Target, a chorismate mutase domain-containing protein from Streptococcus: MGLETIRQDINAVDRQLIALLEKRMVLVDQVAAYKQIHDVPVLDQEREAEVLRSVSQQIRHKAFEPAILELFKTIMAVSRRYQTEQIAVGSNDDEAY

Starting antibody Fv: VH: EVKLQESGPSLVKPSQTLSLTCSVTGDSISSDTWSWIRQFPGNRLEYMGFVFDDGRIRYNPSLKSRISITRDTSKNQYYLDLNSVTTEDTAVYYCANLRRFYWGQGTTVTVSS VL: DIELTQSPATLSVTPGNSVSISCRASQSLYEPYNPTRLFWYQQKSHESPRLLIKYASKLASGIPSRFSGSGSGTDFTLSINSVETEDLAVYFCQQYQNGQLTFGGGTKLEIK

Here is the predicted structure of the unmutated complex.
Amino acid sequence: MGLETIRQDINAVDRQLIALLEKRMVLVDQVAAYKQIHDVPVLDQEREAEVLRSVSQQIRHKAFEPAILELFKTIMAVSRRYQTEQIAVGSNDDEAY
Amino acid sequence: EVKLQESGPSLVKPSQTLSLTCSVTGDSISSDTWSWIRQFPGNRLEYMGFVFDDGRIRYNPSLKSRISITRDTSKNQYYLDLNSVTTEDTAVYYCANLRRFYWGQGTTVTVSS
Amino acid sequence: DIELTQSPATLSVTPGNSVSISCRASQSLYEPYNPTRLFWYQQKSHESPRLLIKYASKLASGIPSRFSGSGSGTDFTLSINSVETEDLAVYFCQQYQNGQLTFGGGTKLEIK
Repeated sequence: MGLETIRQDINAVDRQLIALLEKRMVLVDQVAAYKQIHDVPVLDQEREAEVLRSVSQQIRHKAFEPAILELFKTIMAVSRRYQTEQIAVGSNDDEAY
Repeated sequence: EVKLQESGPSLVKPSQTLSLTCSVTGDSISSDTWSWIRQFPGNRLEYMGFVFDDGRIRYNPSLKSRISITRDTSKNQYYLDLNSVTTEDTAVYYCANLRRFYWGQGTTVTVSS
Repeated sequence: DIELTQSPATLSVTPGNSVSISCRASQSLYEPYNPTRLFWYQQKSHESPRLLIKYASKLASGIPSRFSGSGSGTDFTLSINSVETEDLAVYFCQQYQNGQLTFGGGTKLEIK
């Protein structure tokens, strides 16, 4: 199996990843709207710890675990930054604290 | 009550750096997003940038090569530096929180030789 | 960048009459899962802007009910029913999409 064939297979997997990441970002938009309405902090440390534990439990090939956990940490960090930017203008609360 | 107050020089010479301070009272700047906005003669408003609660910065792309926004959470202040100013940078400069819609009083900066 | 074009630039009105101010966006402000981030401000002489309308149509706290907002997509309207002399001001629309924030050019409301 040559390198170009492996790259073609990676490209096929990446197309699926892009579609799933896009679906995930749609849900992140909904989470941001919820947090804006209910004045909930963007960061939920306990929830994020739960997500990482679930990811670790679902990984079958444990040699990949450090890499996949790093990717999920990055996904969550990017999602928090996105949410913070989405709620930076406008709030359901019109008054000063 | 949250209050924002701009401070800095009212006159800056062309090619120099315009430096302004926003002092915030009544809330911690580390718990929210804060901005700089300017208003030109003739009323046109332009957002300049945001500093987010985690300290990240977002600039208006039209200013990106000249602008710097920083903060000092221990003083509860955030800052604007605009490099290489021209007379076209003459404006009223506002600090603002656009999540809660608080605006400072604004400070007029004139760029003139 | 999303440009916001306000019209008219200047409006002159007799107290008691109603007016409408248009804000047109260069691209749609529709968001499938969020309210439209379109805001209206009032700025009186020598004052900072004051929020009137948020999310295109929601009246801000403390704002008289003679102010209202409407519209979607690219076309938005601020309406002032029965204008009062205290409404002398410049009015701005503002949008926020994809980390980008722009203002309309403003509409001056003059009282006859």

The site comprises helical stretches around D29–I37 and R81–I87 and the loop from A88 to E95. Binder residues carry the prefix H: or L: and are numbered sequentially along each chain; target residues have no prefix. CDR-H2 faces R81–A88, CDR-H3 runs along A88–S91, and CDR-L1 reaches Q30 and Q86.

All structures and binding effects here are predictions from modelled interfaces, not measurements. Each mutant is compared with the template, the best design so far.

## Mutant 1

H:F50->M/L:Y33->M replaces two aromatics, one resting on V89 and the other on V26 and Q30. Predicted affinity holds steady, and the starting design remains the template. H:M50 only grazes A88 and V89, while L:M33 lies against V26 and D29. Neither ring appears essential.

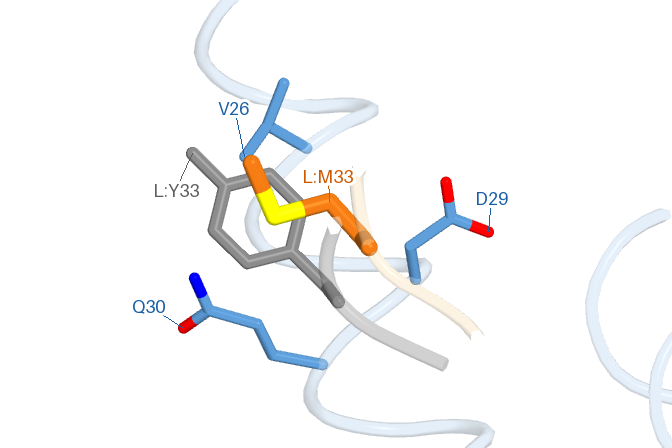
L:Y33->M near V26, D29 and Q30, with the old side chain gray, the new one orange and target residues blue. These views use one predicted model apiece and draw its polar contacts as dashes; the text goes by what most predictions agree on, which may be fewer bonds.

## Mutant 2

H:R100->M/L:Y55->D alters an arginine paired with D39 and a tyrosine that hydrogen-bonds to Q36 and covers G90. Binding is predicted to stay much the same, so neither is kept. H:M100 brushes N92, and L:D55 hydrogen-bonds to S91, perhaps offsetting the lost contacts.

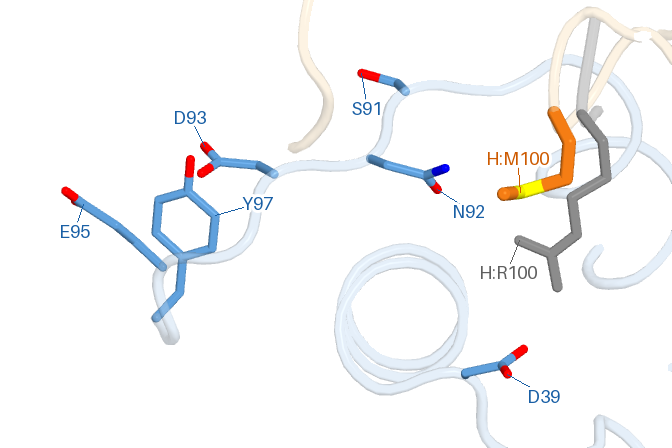
H:R100->M with D39, S91, N92, D93, E95 and Y97.

## Mutant 3

In H:R56->Y/H:L98->R, the original arginine forms a salt bridge with E85 while lying against the like-charged R81. The leucine packs on V89 and shares a backbone hydrogen bond with G90. Predicted affinity falls sharply, and the pair is dropped. No reliable pose emerges, but a charge beside hydrophobic V89 is a plausible cause.

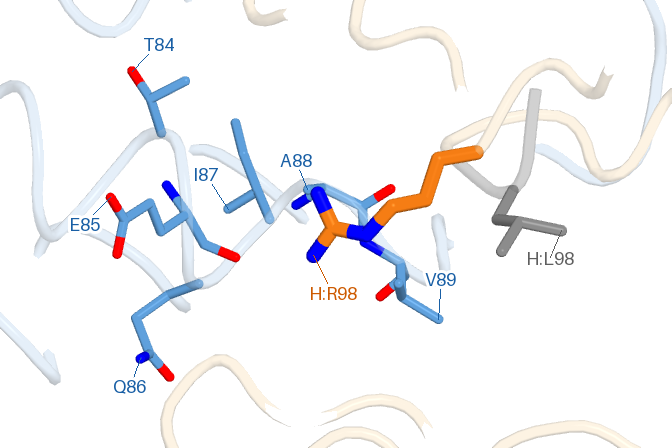
H:L98->R, overlaid on the template's pose, with T84 through V89.

## Mutant 4

H:R56->Y alone changes the residue contacting R81 and E85. Predicted affinity is level, and the template stands. The tyrosine packs on R81, which gains a salt bridge with H:D54. This tolerance points to H:L98->R as the problem in mutant 3.

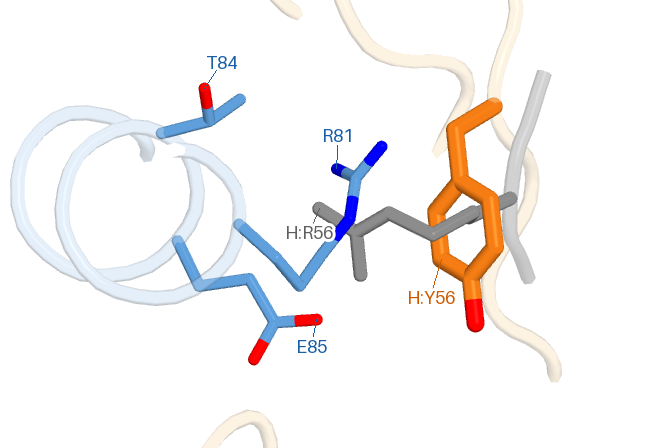
H:R56->Y with R81, T84 and E85.

## Mutant 5

H:F101->Y/L:S61->K changes a CDR-H3 ring on G90 and a CDR-L2 serine that scarcely reaches E95. The pair is predicted to boost binding and becomes the template. H:Y101 packs on G90, S91 and D94 and hydrogen-bonds to the S91 backbone. L:K61 forms a salt bridge with E95 and a backbone hydrogen bond to D94. A hydroxyl and a positive charge both seem suited to this polar, acidic loop, though their contributions cannot be separated.

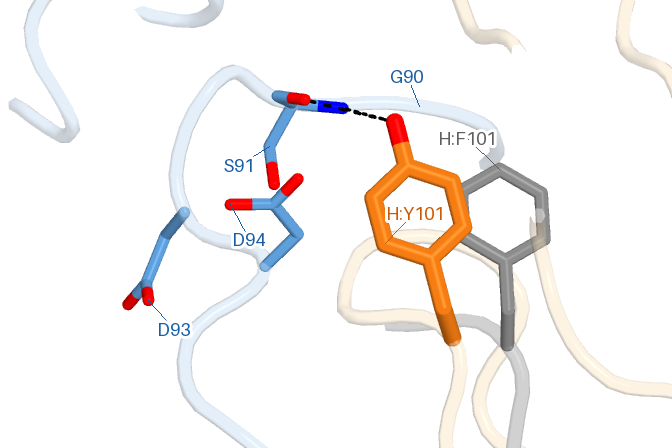
H:F101->Y with G90, S91, D93 and D94.

## Mutant 6

H:R56->S/L:E31->R replaces the arginine at R81 and E85 and a CDR-L1 glutamate with no stable contact. Predicted binding barely moves, and both are set aside. H:S56 hydrogen-bonds to R81, while L:R31 pairs with D29 and hydrogen-bonds to Q86. One salt bridge may simply be traded for another.

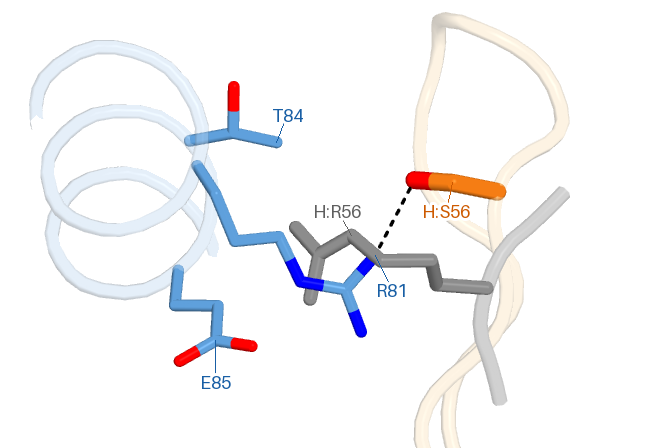
H:R56->S with R81, T84 and E85.

## Mutant 7

L:Y33->A/L:F39->W shrinks the residue on V26 and Q30 and enlarges the one on V89 and G90. With no clear change in predicted affinity, the template stays. L:A33 touches D29, and L:W39 covers the same residues as phenylalanine, suggesting room for a larger ring but little reward.

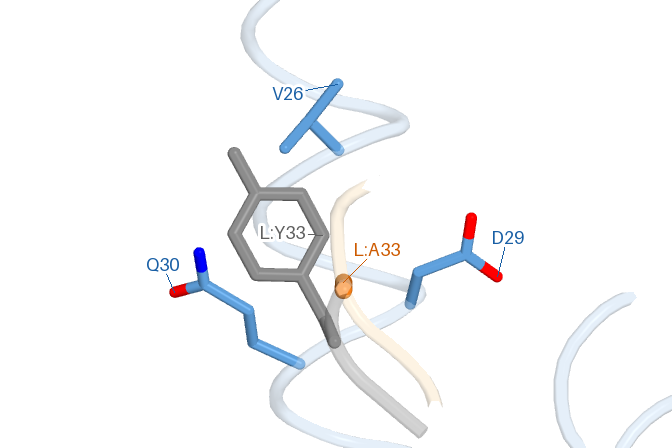
L:Y33->A with V26, D29 and Q30.

## Mutant 8

H:R99->I/L:Y55->N changes two loop contacts. H:R99 pairs with D39, packs on I87 and A88, and makes backbone hydrogen bonds with A88 and S91. L:Y55 lies on G90 and S91, hydrogen-bonding to the latter's backbone. The mutant is predicted to diminish binding greatly and is discarded. It has no dependable pose, but the earlier tolerance of L:D55 casts suspicion on H:I99, whose branched side chain may disturb the backbone pairing.

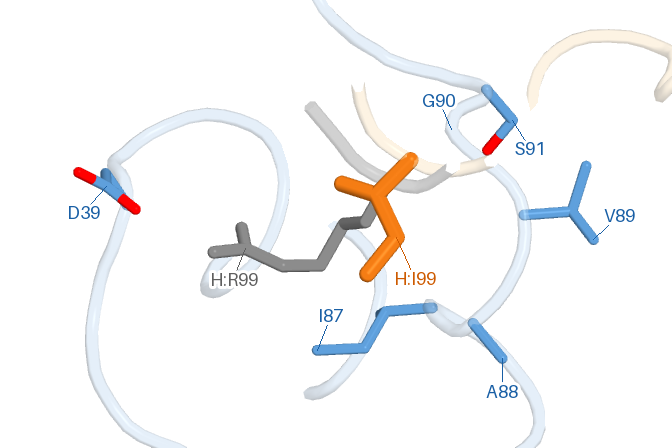
H:R99->I with D39 and I87 through S91.

## Mutant 9

H:R99->W/L:R37->A replaces the same CDR-H3 arginine along A88–S91 and another that hydrogen-bonds to the Q86 side chain and backbone. Predicted affinity falls steeply, so neither is retained. The model cannot place this mutant with confidence. H:R99 is again implicated, although losing the grip on Q86 could also be responsible.

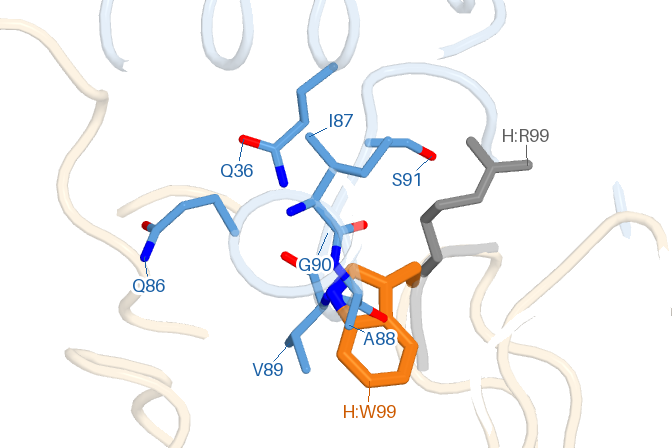
H:R99->W, overlaid on the template's pose, with Q36 and Q86 through S91.

## Mutant 10

H:R100->K/L:Y96->F alters an arginine now paired with D93 and a tyrosine that packs on V89 and hydrogen-bonds to the E85 backbone. The predicted effect is negligible, leaving the template in place. H:K100 merely skims S91, while L:F96 packs on E85, Q86, A88 and V89. The ring seems to matter more than its hydroxyl.

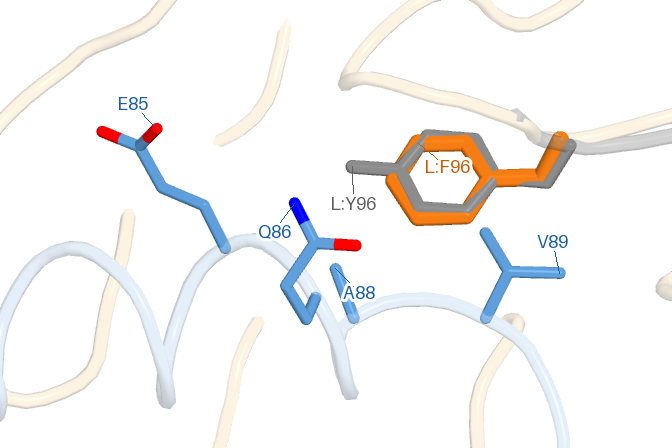
L:Y96->F with E85, Q86, A88 and V89.

## Mutant 11

L:N34->W/L:G99->L enlarges a CDR-L1 asparagine that grazes D29 and A33 and a CDR-L3 glycine with no lasting contact. Predicted affinity rises sharply, making this the template. L:W34 hydrogen-bonds to D29 and packs on A32, A33, Q36 and Q86, while L:L99 rests on E85 and Q86. Both probably bury helical surface that was left open, with the small alanines making room for the indole. The gain belongs to the pair.

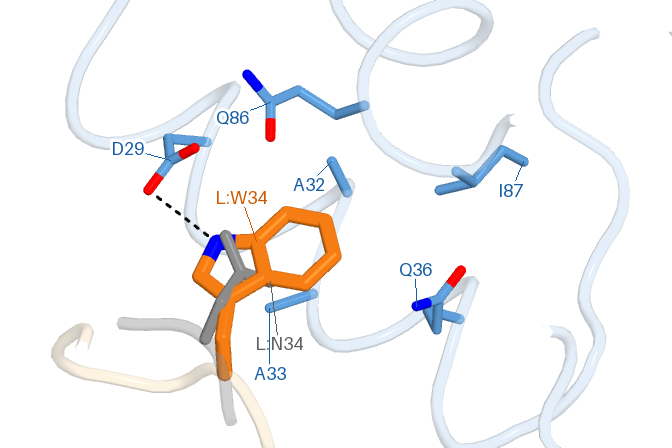
L:N34->W with D29, A32, A33, Q36, Q86 and I87.

## Mutant 12

L:Y33->N/L:Y96->G removes a ring on Q30 and another that covers Q86, A88 and V89 and hydrogen-bonds to the E85 backbone. This is predicted to diminish binding and is not adopted. L:N33 only brushes Q30, A33 and I37, and L:G96 hardly reaches V89. Since L:Y33 tolerated methionine and alanine, the gap left by L:Y96 is the likelier cause.

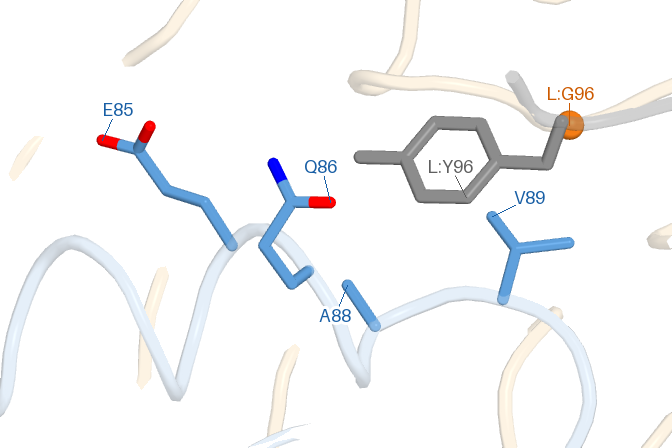
L:Y96->G with E85, Q86, A88 and V89.

## Mutant 13

H:Y101->N/L:W34->T shrinks the tyrosine on G90, S91 and D94 and the tryptophan spanning D29–Q36 and Q86. A large fall in predicted affinity leaves the template unchanged. The pose shifts, H:N101 holds no steady contact, and L:T34 reaches only D29 and Q30. Small polar side chains apparently cannot replace both broad rings, though the share of each is unknown.

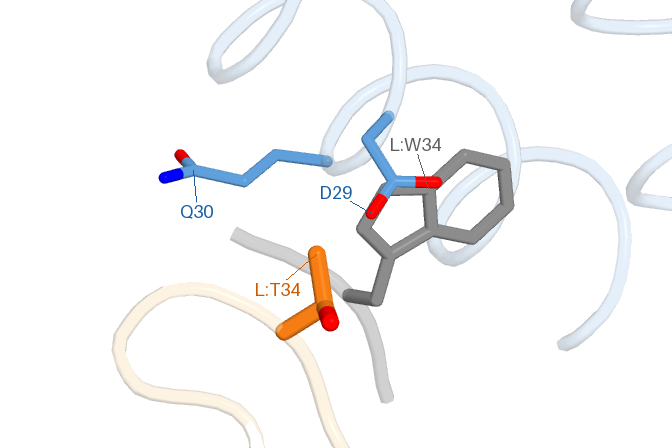
L:W34->T with D29 and Q30, the template overlaid on the mutant's pose.

## Mutant 14

H:R56->S, now on its own, replaces the arginine lying on R81 and paired with E85. Predicted binding is essentially unaltered, and the substitution is not kept. Serine hydrogen-bonds to R81, and H:F52 gains packing there. As with tyrosine, relief from the repulsion of R81 may balance the lost salt bridge.

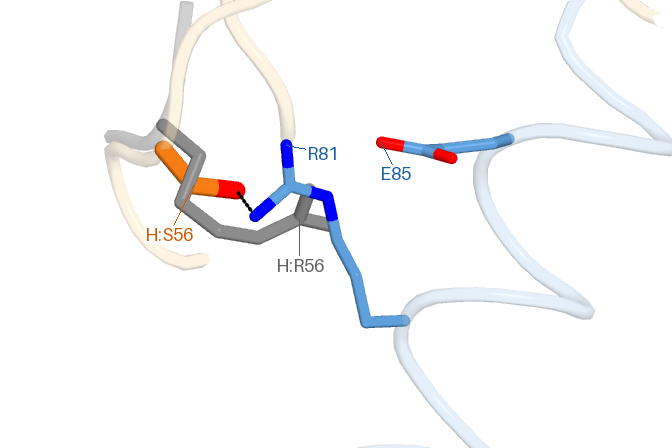
H:R56->S with R81 and E85.

## Mutant 15

H:F50->I/L:K61->H changes the ring on V89 and a lysine that now makes only a backbone hydrogen bond to D94. Predicted affinity stays flat, and the template carries on. H:I50 grazes A88, while L:H61 keeps the backbone bond and packs on D94 and E95. A full positive charge seems unnecessary there.

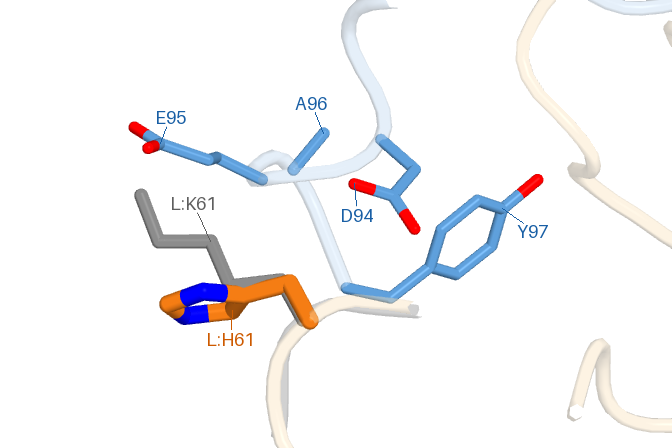
L:K61->H with D94, E95, A96 and Y97.

## Mutant 16

H:R99->N/L:Y96->F alters the arginine that packs on I87, A88 and S91 and pairs with the loop backbone, along with the tyrosine spanning E85–V89. The pair is predicted to diminish binding severely and is dropped. L:F96 keeps the ring's packing and was tolerated in mutant 10, which points to H:N99. Asparagine still hydrogen-bonds to A88 and S91 but loses the packing, and H:Y101 loses its hold on S91. Arginine's long, flexible chain probably matters more than its D39 salt bridge, which this template already lacks.

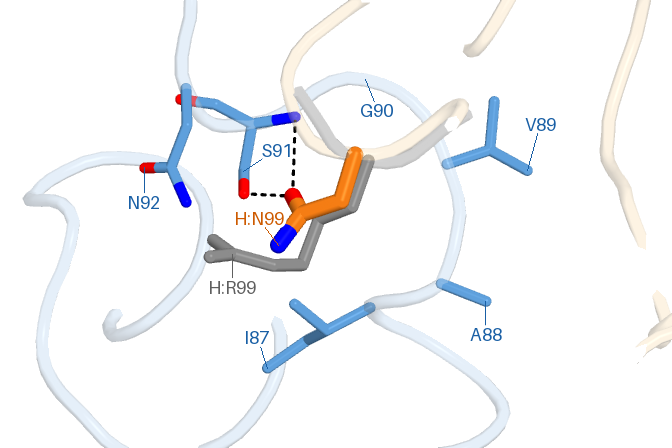
H:R99->N with I87 through N92.

## Mutant 17

L:E31->R alone reverses the charge of a residue with no steady target contact. Predicted affinity rises, and the substitution is kept. L:R31 forms a salt bridge with D29 and hydrogen-bonds to Y82 and Q86, linking the two helical stretches. Arginine likely suits the acidic D29 better than glutamate does. Mutant 6 showed no such gain, but it also carried H:S56 and lacked L:W34 and L:L99, so the benefit may depend on context.

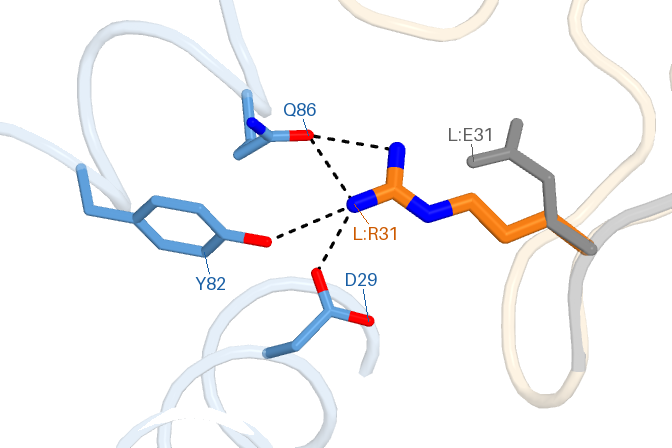
L:E31->R with D29, Y82 and Q86.

## The resulting design

Mutant 17 is the best overall, with predicted affinity far above the start and a confidently modelled interface. It carries H:F101->Y/L:E31->R/L:N34->W/L:S61->K/L:G99->L.

Final sequence: VH: EVKLQESGPSLVKPSQTLSLTCSVTGDSISSDTWSWIRQFPGNRLEYMGFVFDDGRIRYNPSLKSRISITRDTSKNQYYLDLNSVTTEDTAVYYCANLRRYYWGQGTTVTVSS VL: DIELTQSPATLSVTPGNSVSISCRASQSLYRPYWPTRLFWYQQKSHESPRLLIKYASKLAKGIPSRFSGSGSGTDFTLSINSVETEDLAVYFCQQYQNLQLTFGGGTKLEIK

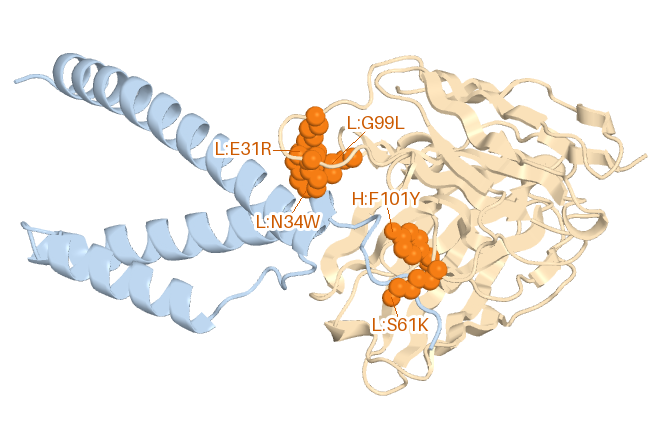
The final complex, with the target pale blue, the binder pale orange and side chains that differ from the start as orange spheres.

## What the target wants

Along A88–S91, the predictions favor backbone pairing with CDR-H3, with hydrophobic H:L98 on V89, the long side chain of H:R99 on A88, and aromatic rings at H:101 and L:96. On the helices, they favor a large aromatic at L:34 over A32, A33 and Q36, together with a hydrophobic L:99 on E85 and Q86 and an arginine at L:31 for D29. The acidic D94–E95 stretch accepts lysine or histidine at L:61. H:50, H:56, H:100 and L:33 appear permissive.

The predictions argue against a charge at H:98, replacing H:R99, removing the ring at L:96, or shrinking H:Y101 and L:W34 together. Most of these warnings rest on paired substitutions, so blame on any one residue remains an inference.